Minibinder design against an HTH arsR-type domain-containing protein

A tyrosine, the only aromatic residue of the site, sat at one end of a hydrophobic helical surface on the target, an HTH arsR-type domain-containing protein from Thermoprotei. A 79-residue minibinder was varied against this surface. The structures and binding effects described here, however plausible, were computed and not measured.

Target sequence: MGRPADADQYVRVLRLLVNTLKDDVRVSLLVELATQGPCSLHSLSRRLGVGHRKVGRALKQLESLGVIRVHSITAGGGRKYKFYSVDEAVGSVLREALKSSHTPT

Starting binder sequence: MSKEEKELEKRKKRALRRLMDAVEEFVEAVEERKLESAEKALERIEEIEEESGELALEVHVKIARSLVRQAQRAMEARQ

Folding the sequences together gives this model.
Amino acid sequence: MGRPADADQYVRVLRLLVNTLKDDVRVSLLVELATQGPCSLHSLSRRLGVGHRKVGRALKQLESLGVIRVHSITAGGGRKYKFYSVDEAVGSVLREALKSSHTPT
Amino acid sequence: MSKEEKELEKRKKRALRRLMDAVEEFVEAVEERKLESAEKALERIEEIEEESGELALEVHVKIARSLVRQAQRAMEARQ
């Protein structure tokens, strides 16, 4: 299963992974975002059991690497909410990699 | 942090460095089209996988291994 365009995509994701693997919080954030979809910082902090400051720092690092995207959504009542999503290409390959790994938790 | 926890963290950091090195070796091998070198990098990842549960690195290693395998298949399809 390989297509010429996907080869460059996999290599690009692997290069990003090298930088991400330095930190457990970054890996956990990527996995959570890839599997659960867009999340707020608060939701990520709660689910991972990691403080808001650490989560925020890791999200900034992932954003600077181009691995995640930041969104602002205006909800009912005019409040702004900030959500993070994984880059579509990164998320696609991460979800493929994770198909069987969710069973043990 | 206890002495045992500090030692486990050291082992985890060393394993993460080995994993990062293996992934980078693989990427370089793919770019240079050195299939044998790419296979050796995957073998190193699989060696790390054996200790990954003890070090709480199962997800890290599984992601790396799966991506490396997918990249390897894609590289072979370019032929």

The tyrosine was target Y10. Beyond it ran target L14, V18 and L21, bordered by charged R15, K22 and D24, with L94 and A97 on a neighbouring helix. The binder laid its first and third helices across this patch. Every change was made in the binder, on the current lead, which at first was the starting design.

The first trial combined L19→F, F26→Y, K62→V and L67→N, and the predicted bond with the target was about as strong as in the current lead. In the first helix, the new residues at 19 and 26 let go of target L21 and L14. In the third, valine lost a hydrogen bond to target S100, and asparagine kept only L14 of the hydrophobic target residues that leucine had covered. New salt bridges from binder D21 and E24 to target K22 and R15 may have compensated. The changes were not kept.

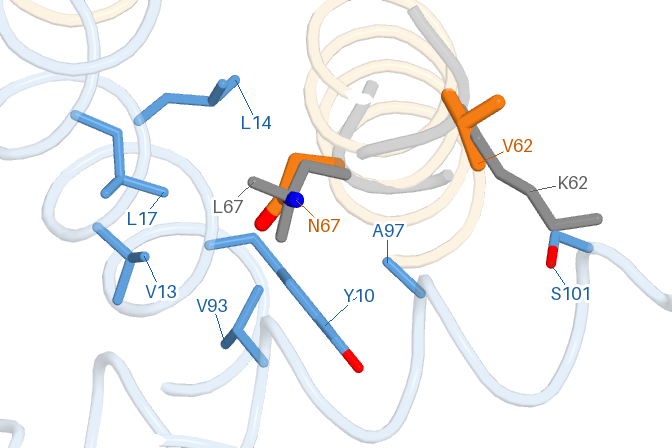
L67→N and K62→V near target L14, V93 and S101, with old side chains gray, new ones orange and target residues blue. Throughout, dashed lines are the polar contacts of just the one model drawn; the text follows the consensus of the predictions, so the two can differ.

Introducing L19→E, E31→L and V68→I sharply decreased the predicted affinity, and the variant could not be placed reliably on the target. Binder L19 had rested on target L21, E31 had paired with target R15, and V68 had touched target L14. Putting a charge against a leucine while removing a salt bridge was a plausible cause.

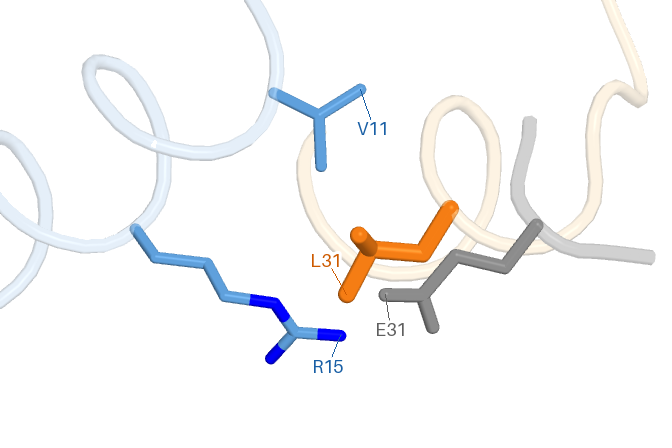
E31→L beside target V11 and R15, with the variant laid onto the earlier design's pose.

With K12→E, V59→F, S66→I and L67→W, computed binding came out far weaker than for the current lead, and no convincing complex formed. Glutamate put a like charge where binder K12 had paired with target D24. The other changes added bulk to the third helix, where tryptophan may have been too large for the leucine's place among target V13, L14, L17 and V93.

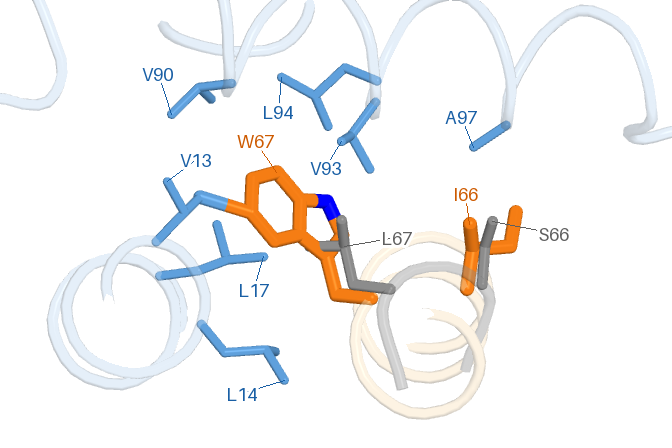
L67→W and S66→I with target V13, L14, L17, V93 and A97.

The S66→V variant was predicted to lose affinity. Valine met target A97 from the third helix just as serine had, so the local contact did not explain the loss. Packing shifted elsewhere, with both gains and losses, and binder Q70 gave up its hydrogen bond to target Y10. The starting design remained the current lead.

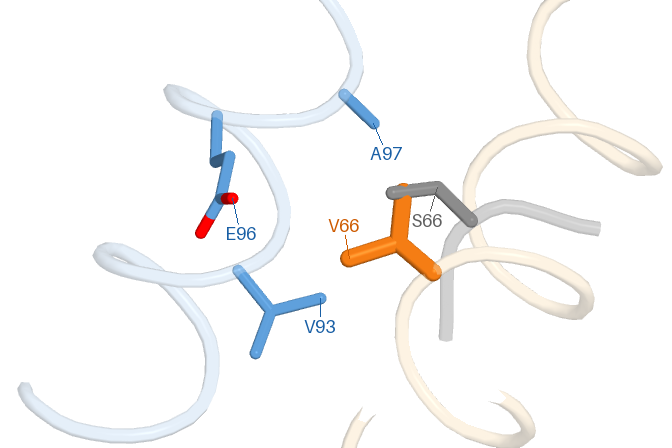
S66→V beside target V93, E96 and A97.

In the variant with M20→A, H60→N and Q70→K, the modelled bond with the target was far stronger, and it became the current lead. In the third helix, histidine had hydrogen-bonded to target D24, whereas asparagine bonded to the backbone of target L21. Lysine lost the hydrogen bond to target Y10 but lay against that residue and target E96. In the first helix, alanine kept target V18 and K22 and released L21, which binder V23 and A64 now reached. Smaller residues at 20 and 60 may have let the helices settle closer, though no change was tested alone.

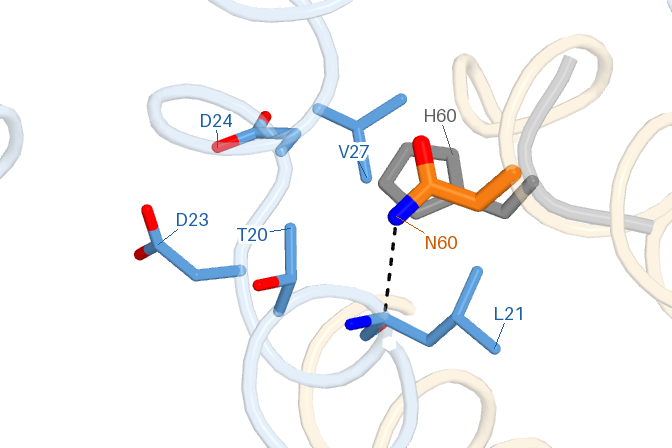
H60→N with target L21, D23, D24 and V27.

Introducing A74→L increased the expected affinity, and the change was carried forward. Alanine, late in the third helix, had touched target A7 and Y10. Leucine kept both and extended to target D6, probably covering this end of the site more fully. Farther along the interface, binder N60 gained a hydrogen bond to the backbone of target D23.

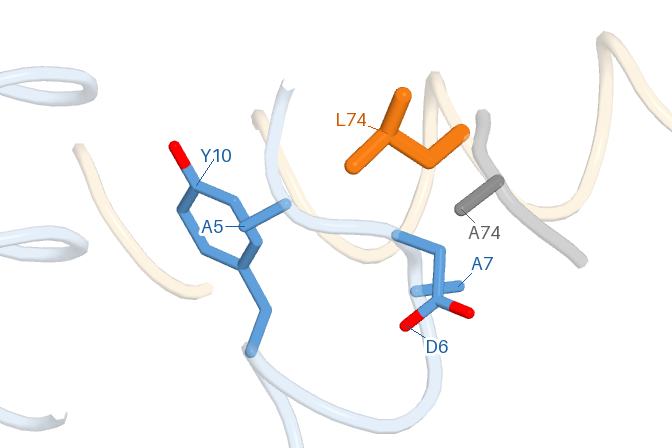
A74→L beside target D6, A7 and Y10.

With F26→W, K70→R, A71→L and R78→L, predicted binding came out far weaker, and the binder's position became uncertain. Binder F26 had lain against target L14 and K70 against target Y10, with A71 grazing both, so larger residues may have crowded this region. Leucine at 78 also could not replace arginine's salt bridge to target D8.

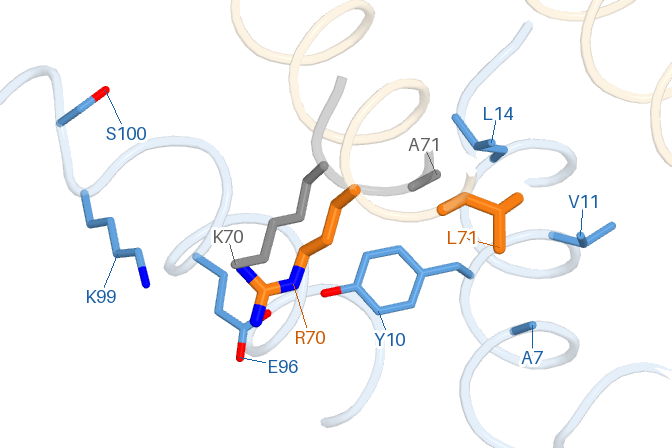
A71→L and K70→R with target A7, Y10, L14 and E96.

The variant carrying K70→Y, L74→Y and R78→Y was expected to lose much of its affinity. Position 70 still met target Y10, but 74 traded target D6 and Y10 for P4, and 78 lost its salt bridge to target D8. Binder N60 also lost its bond to target D23. The bulky rings seemed a poor fit for this end of the third helix.

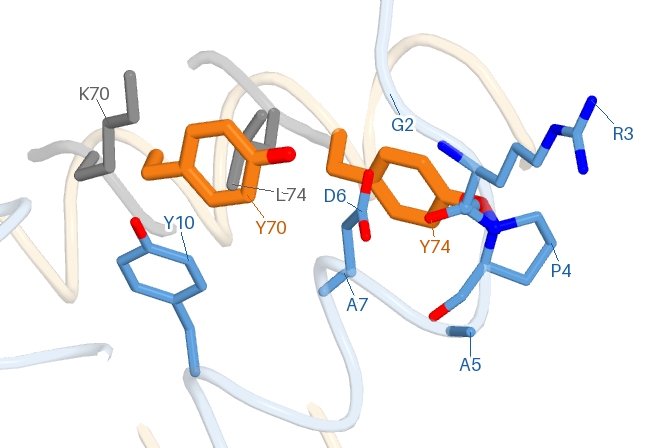
L74→Y and K70→Y with target P4, D6, A7 and Y10.

In the trial of L16→I, E24→D and E31→N, the computed bond with the target was far weaker than in the current lead. All lay in the first helix. Isoleucine kept target K22 but lost D23, and aspartate still touched target V18. The shorter, neutral asparagine gave up the salt bridge to target R15, a likely cost that a new bridge from binder K70 to target E96 apparently did not repay.

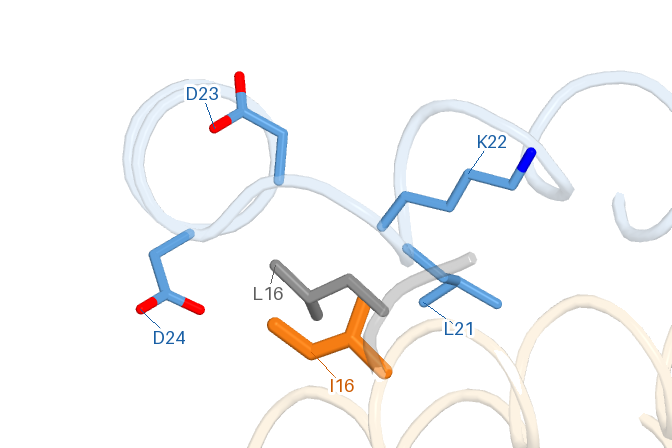
L16→I beside target K22 and D23.

Introducing V27→Y, N60→Y, V68→I and R78→Q greatly decreased the modelled affinity and left no dependable arrangement of the complex. Binder V27 and V68 had both met target L14, where extra bulk may not have fitted. Tyrosine at 60 was unlikely to reproduce asparagine's bonds to the target backbone, and glutamine lacked the charge that had paired with target D8.

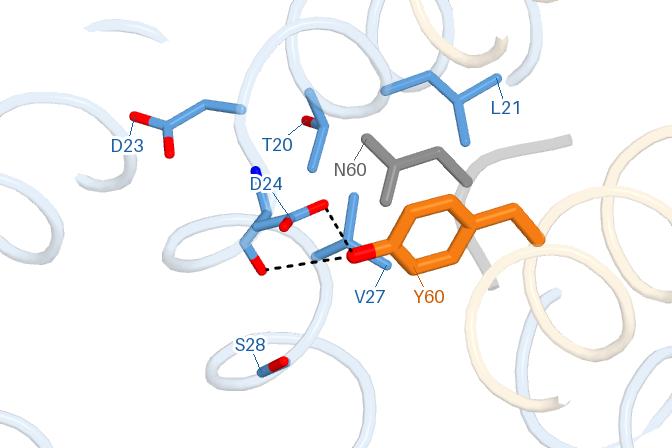
N60→Y with target L21, D23, D24 and V27.

With L74→I alone, predicted binding came out far weaker than for the current lead. Isoleucine still touched target A7 and Y10 but no longer reached D6. Because the two side chains are equal in size and similarly hydrophobic, shape was the likely cause: isoleucine branches next to the backbone and suits a helix less well. The small shift in contacts did not fully explain so large a drop.

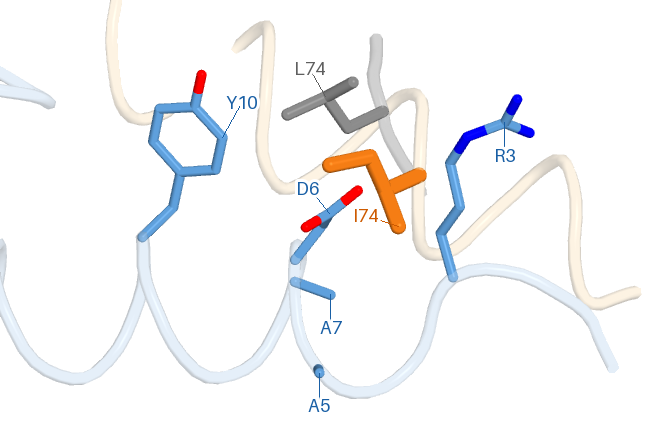
L74→I beside target D6, A7 and Y10.

The variant with L16→V, A64→G, L67→M and M75→R was predicted to lose affinity heavily, and it found no clear seat on the target. Glycine removed the methyl group that had touched target L21 and may have loosened the third helix. Flexible methionine replaced a leucine nestled among target Y10, L14, V93 and A97. The other changes lay at the edges, by target K22 and A7.

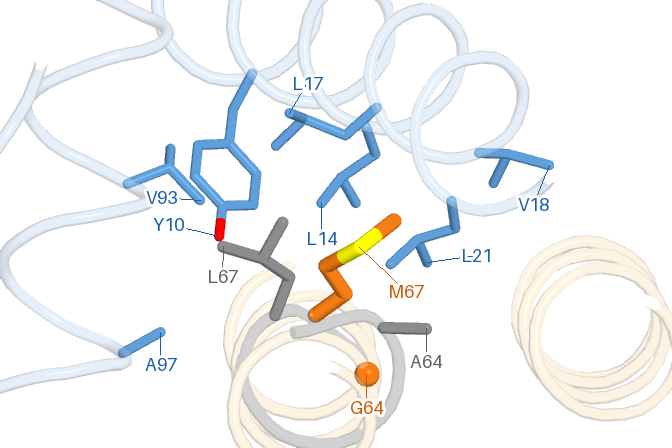
L67→M and A64→G with target Y10, L14, L21, V93 and A97.

In the variant with V27→Y, N60→K and A64→M, the expected bond with the target was far weaker, and the complex was too uncertain to read contacts from. Each change enlarged a compact residue, at 27 against target L14 and R15, and at 60 and 64 around target L21. Crowding was a reasonable guess, along with loss of asparagine's hydrogen bonds.

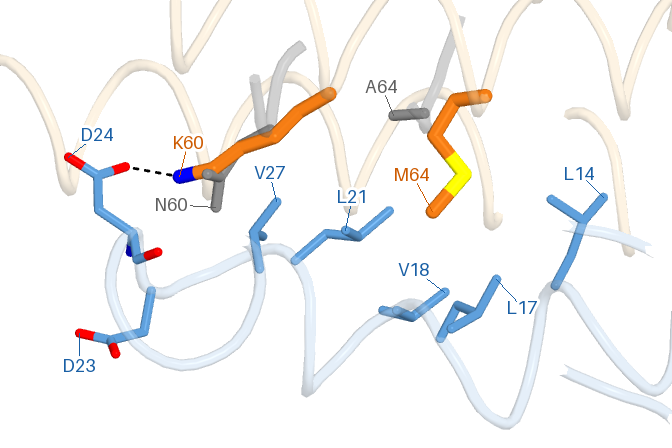
N60→K and A64→M with target V18, L21, D23 and D24.

Introducing I63→E decreased the predicted affinity. From the third helix, isoleucine had pressed against target V31, L94 and L98, and glutamate lost L94 while keeping the others. A charge among these hydrophobic side chains was probably costly, since it would have to shed water. The A74→L design was still the current lead.

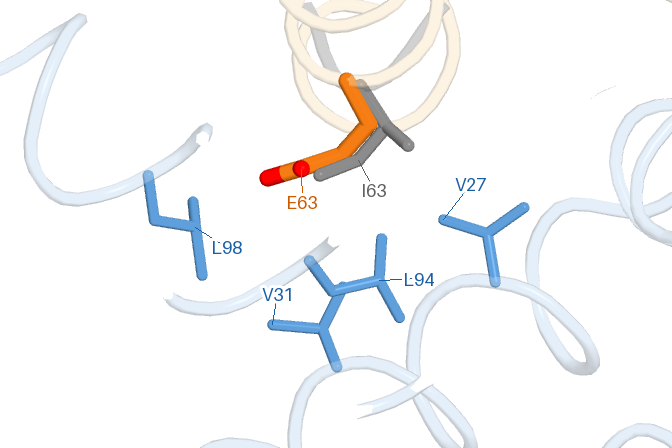
I63→E with target V31, L94 and L98.

With R14→K, V59→E, K62→H and I63→L, computed binding came out stronger, and all four changes were carried forward. Binder V59 had only brushed target V27, whereas glutamate lay along target V27, S28 and V31 and hydrogen-bonded to S28. Leucine at 63 kept target L94 and L98, histidine only skimmed the target, and position 14 stayed clear of it. The longer reach at 59 was a plausible source of the gain, but it was not isolated.

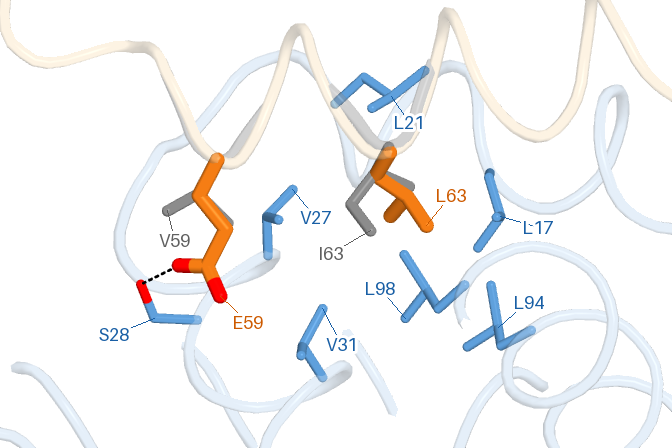
I63→L and V59→E with target V27, S28, V31, L94 and L98.

The variant with E58→D, N60→Q, L63→I and L74→A was expected to lose a great deal of affinity. Position 58 did not engage the target in either form. Glutamine, one carbon longer than asparagine, lost the bonds to the backbone of target L21 and D23. Isoleucine lost target L94, alanine lost target D6, and binder E59 no longer bonded to target S28. These losses along the third helix probably added up.

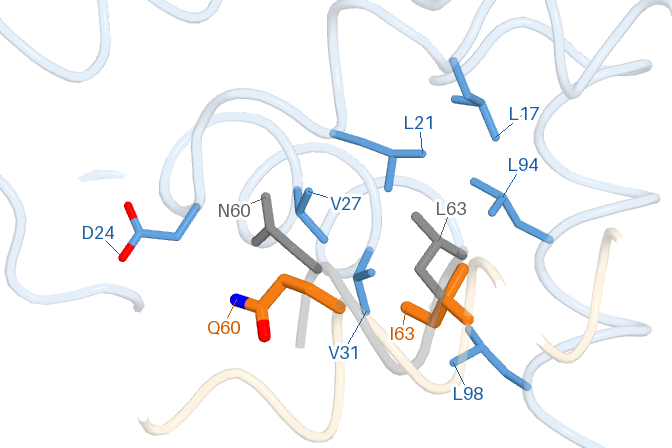
L63→I and N60→Q with target L21, V27, L94 and L98.

In the E4→K variant, the predicted bond with the target was about as strong as in the current lead. Neither residue made lasting contact with the target from the start of the first helix, which probably explained why reversing the charge mattered so little. The change was not kept.

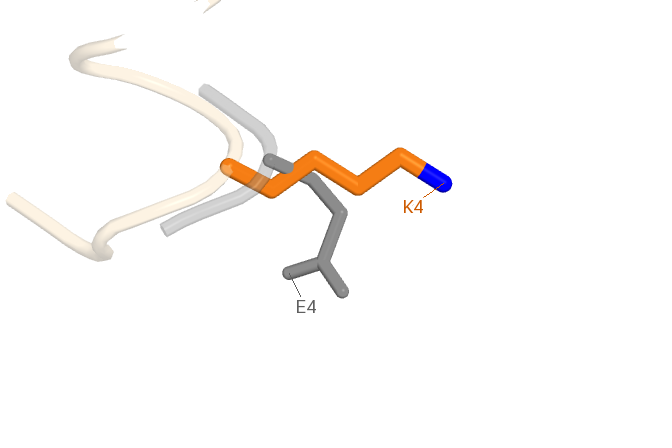
E4→K, with no target residue close enough to be drawn.

Introducing E9→M, D21→N and R44→E left the modelled affinity essentially unchanged. These positions in the binder's first and second helices had no stable contact with the target before or after. Binder S66 picked up target A97 without evident benefit, and the current lead stood.

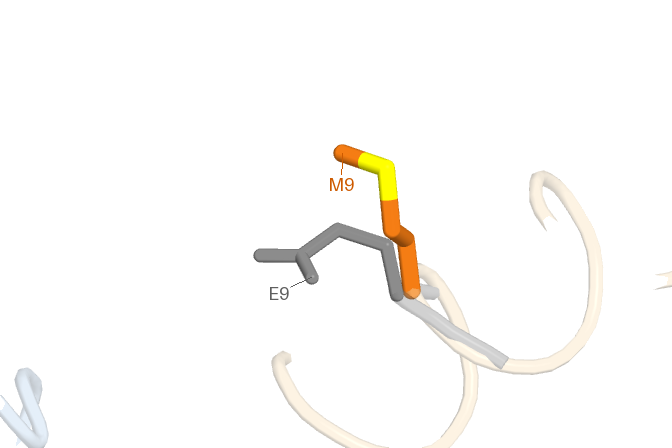
E9→M, with no target residue near enough to be shown.

The best design carried R14→K, M20→A, V59→E, H60→N, K62→H, I63→L, Q70→K and A74→L. It was predicted to bind far better than the start, with a confidently modelled interface.

Final binder sequence: MSKEEKELEKRKKKALRRLADAVEEFVEAVEERKLESAEKALERIEEIEEESGELALEENVHLARSLVRKAQRLMEARQ

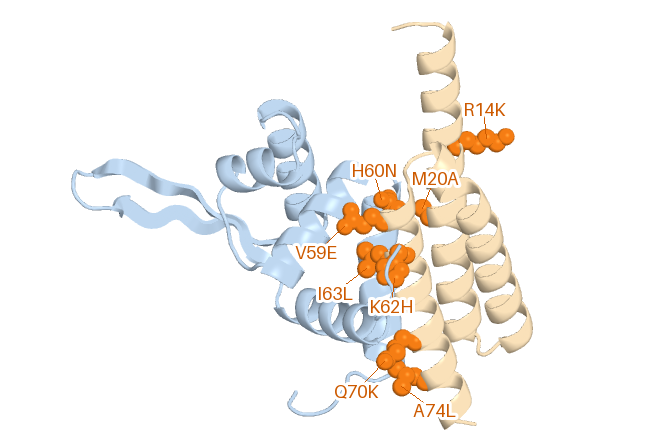
The whole final complex, with the target pale blue, the binder pale orange and the side chains that differ from the start as orange spheres.

Overall, the predictions favored a binder that covered the target's hydrophobic surface with side chains of moderate size. On the third helix, that meant leucine at 63 against target L94 and L98, at 67 against target Y10 and L14, and at 74 against target D6, A7 and Y10. Single changes supported a hydrophobic residue at 63 and leucine specifically at 74, while 67 tolerated asparagine in one combination. Binder A20, V23, F26, V27 and A64 covered target L14, V18 and L21. Around this core, combined changes favored binder N60 bonding to the target backbone, E59 reaching target S28, and K12, E31 and R78 pairing with target D24, R15 and D8, respectively. The predictions went against glutamate at 63, valine at 66 and isoleucine at 74, and against combinations that enlarged binder 27, 60, 64 or 71 or replaced the salt-bridging residues.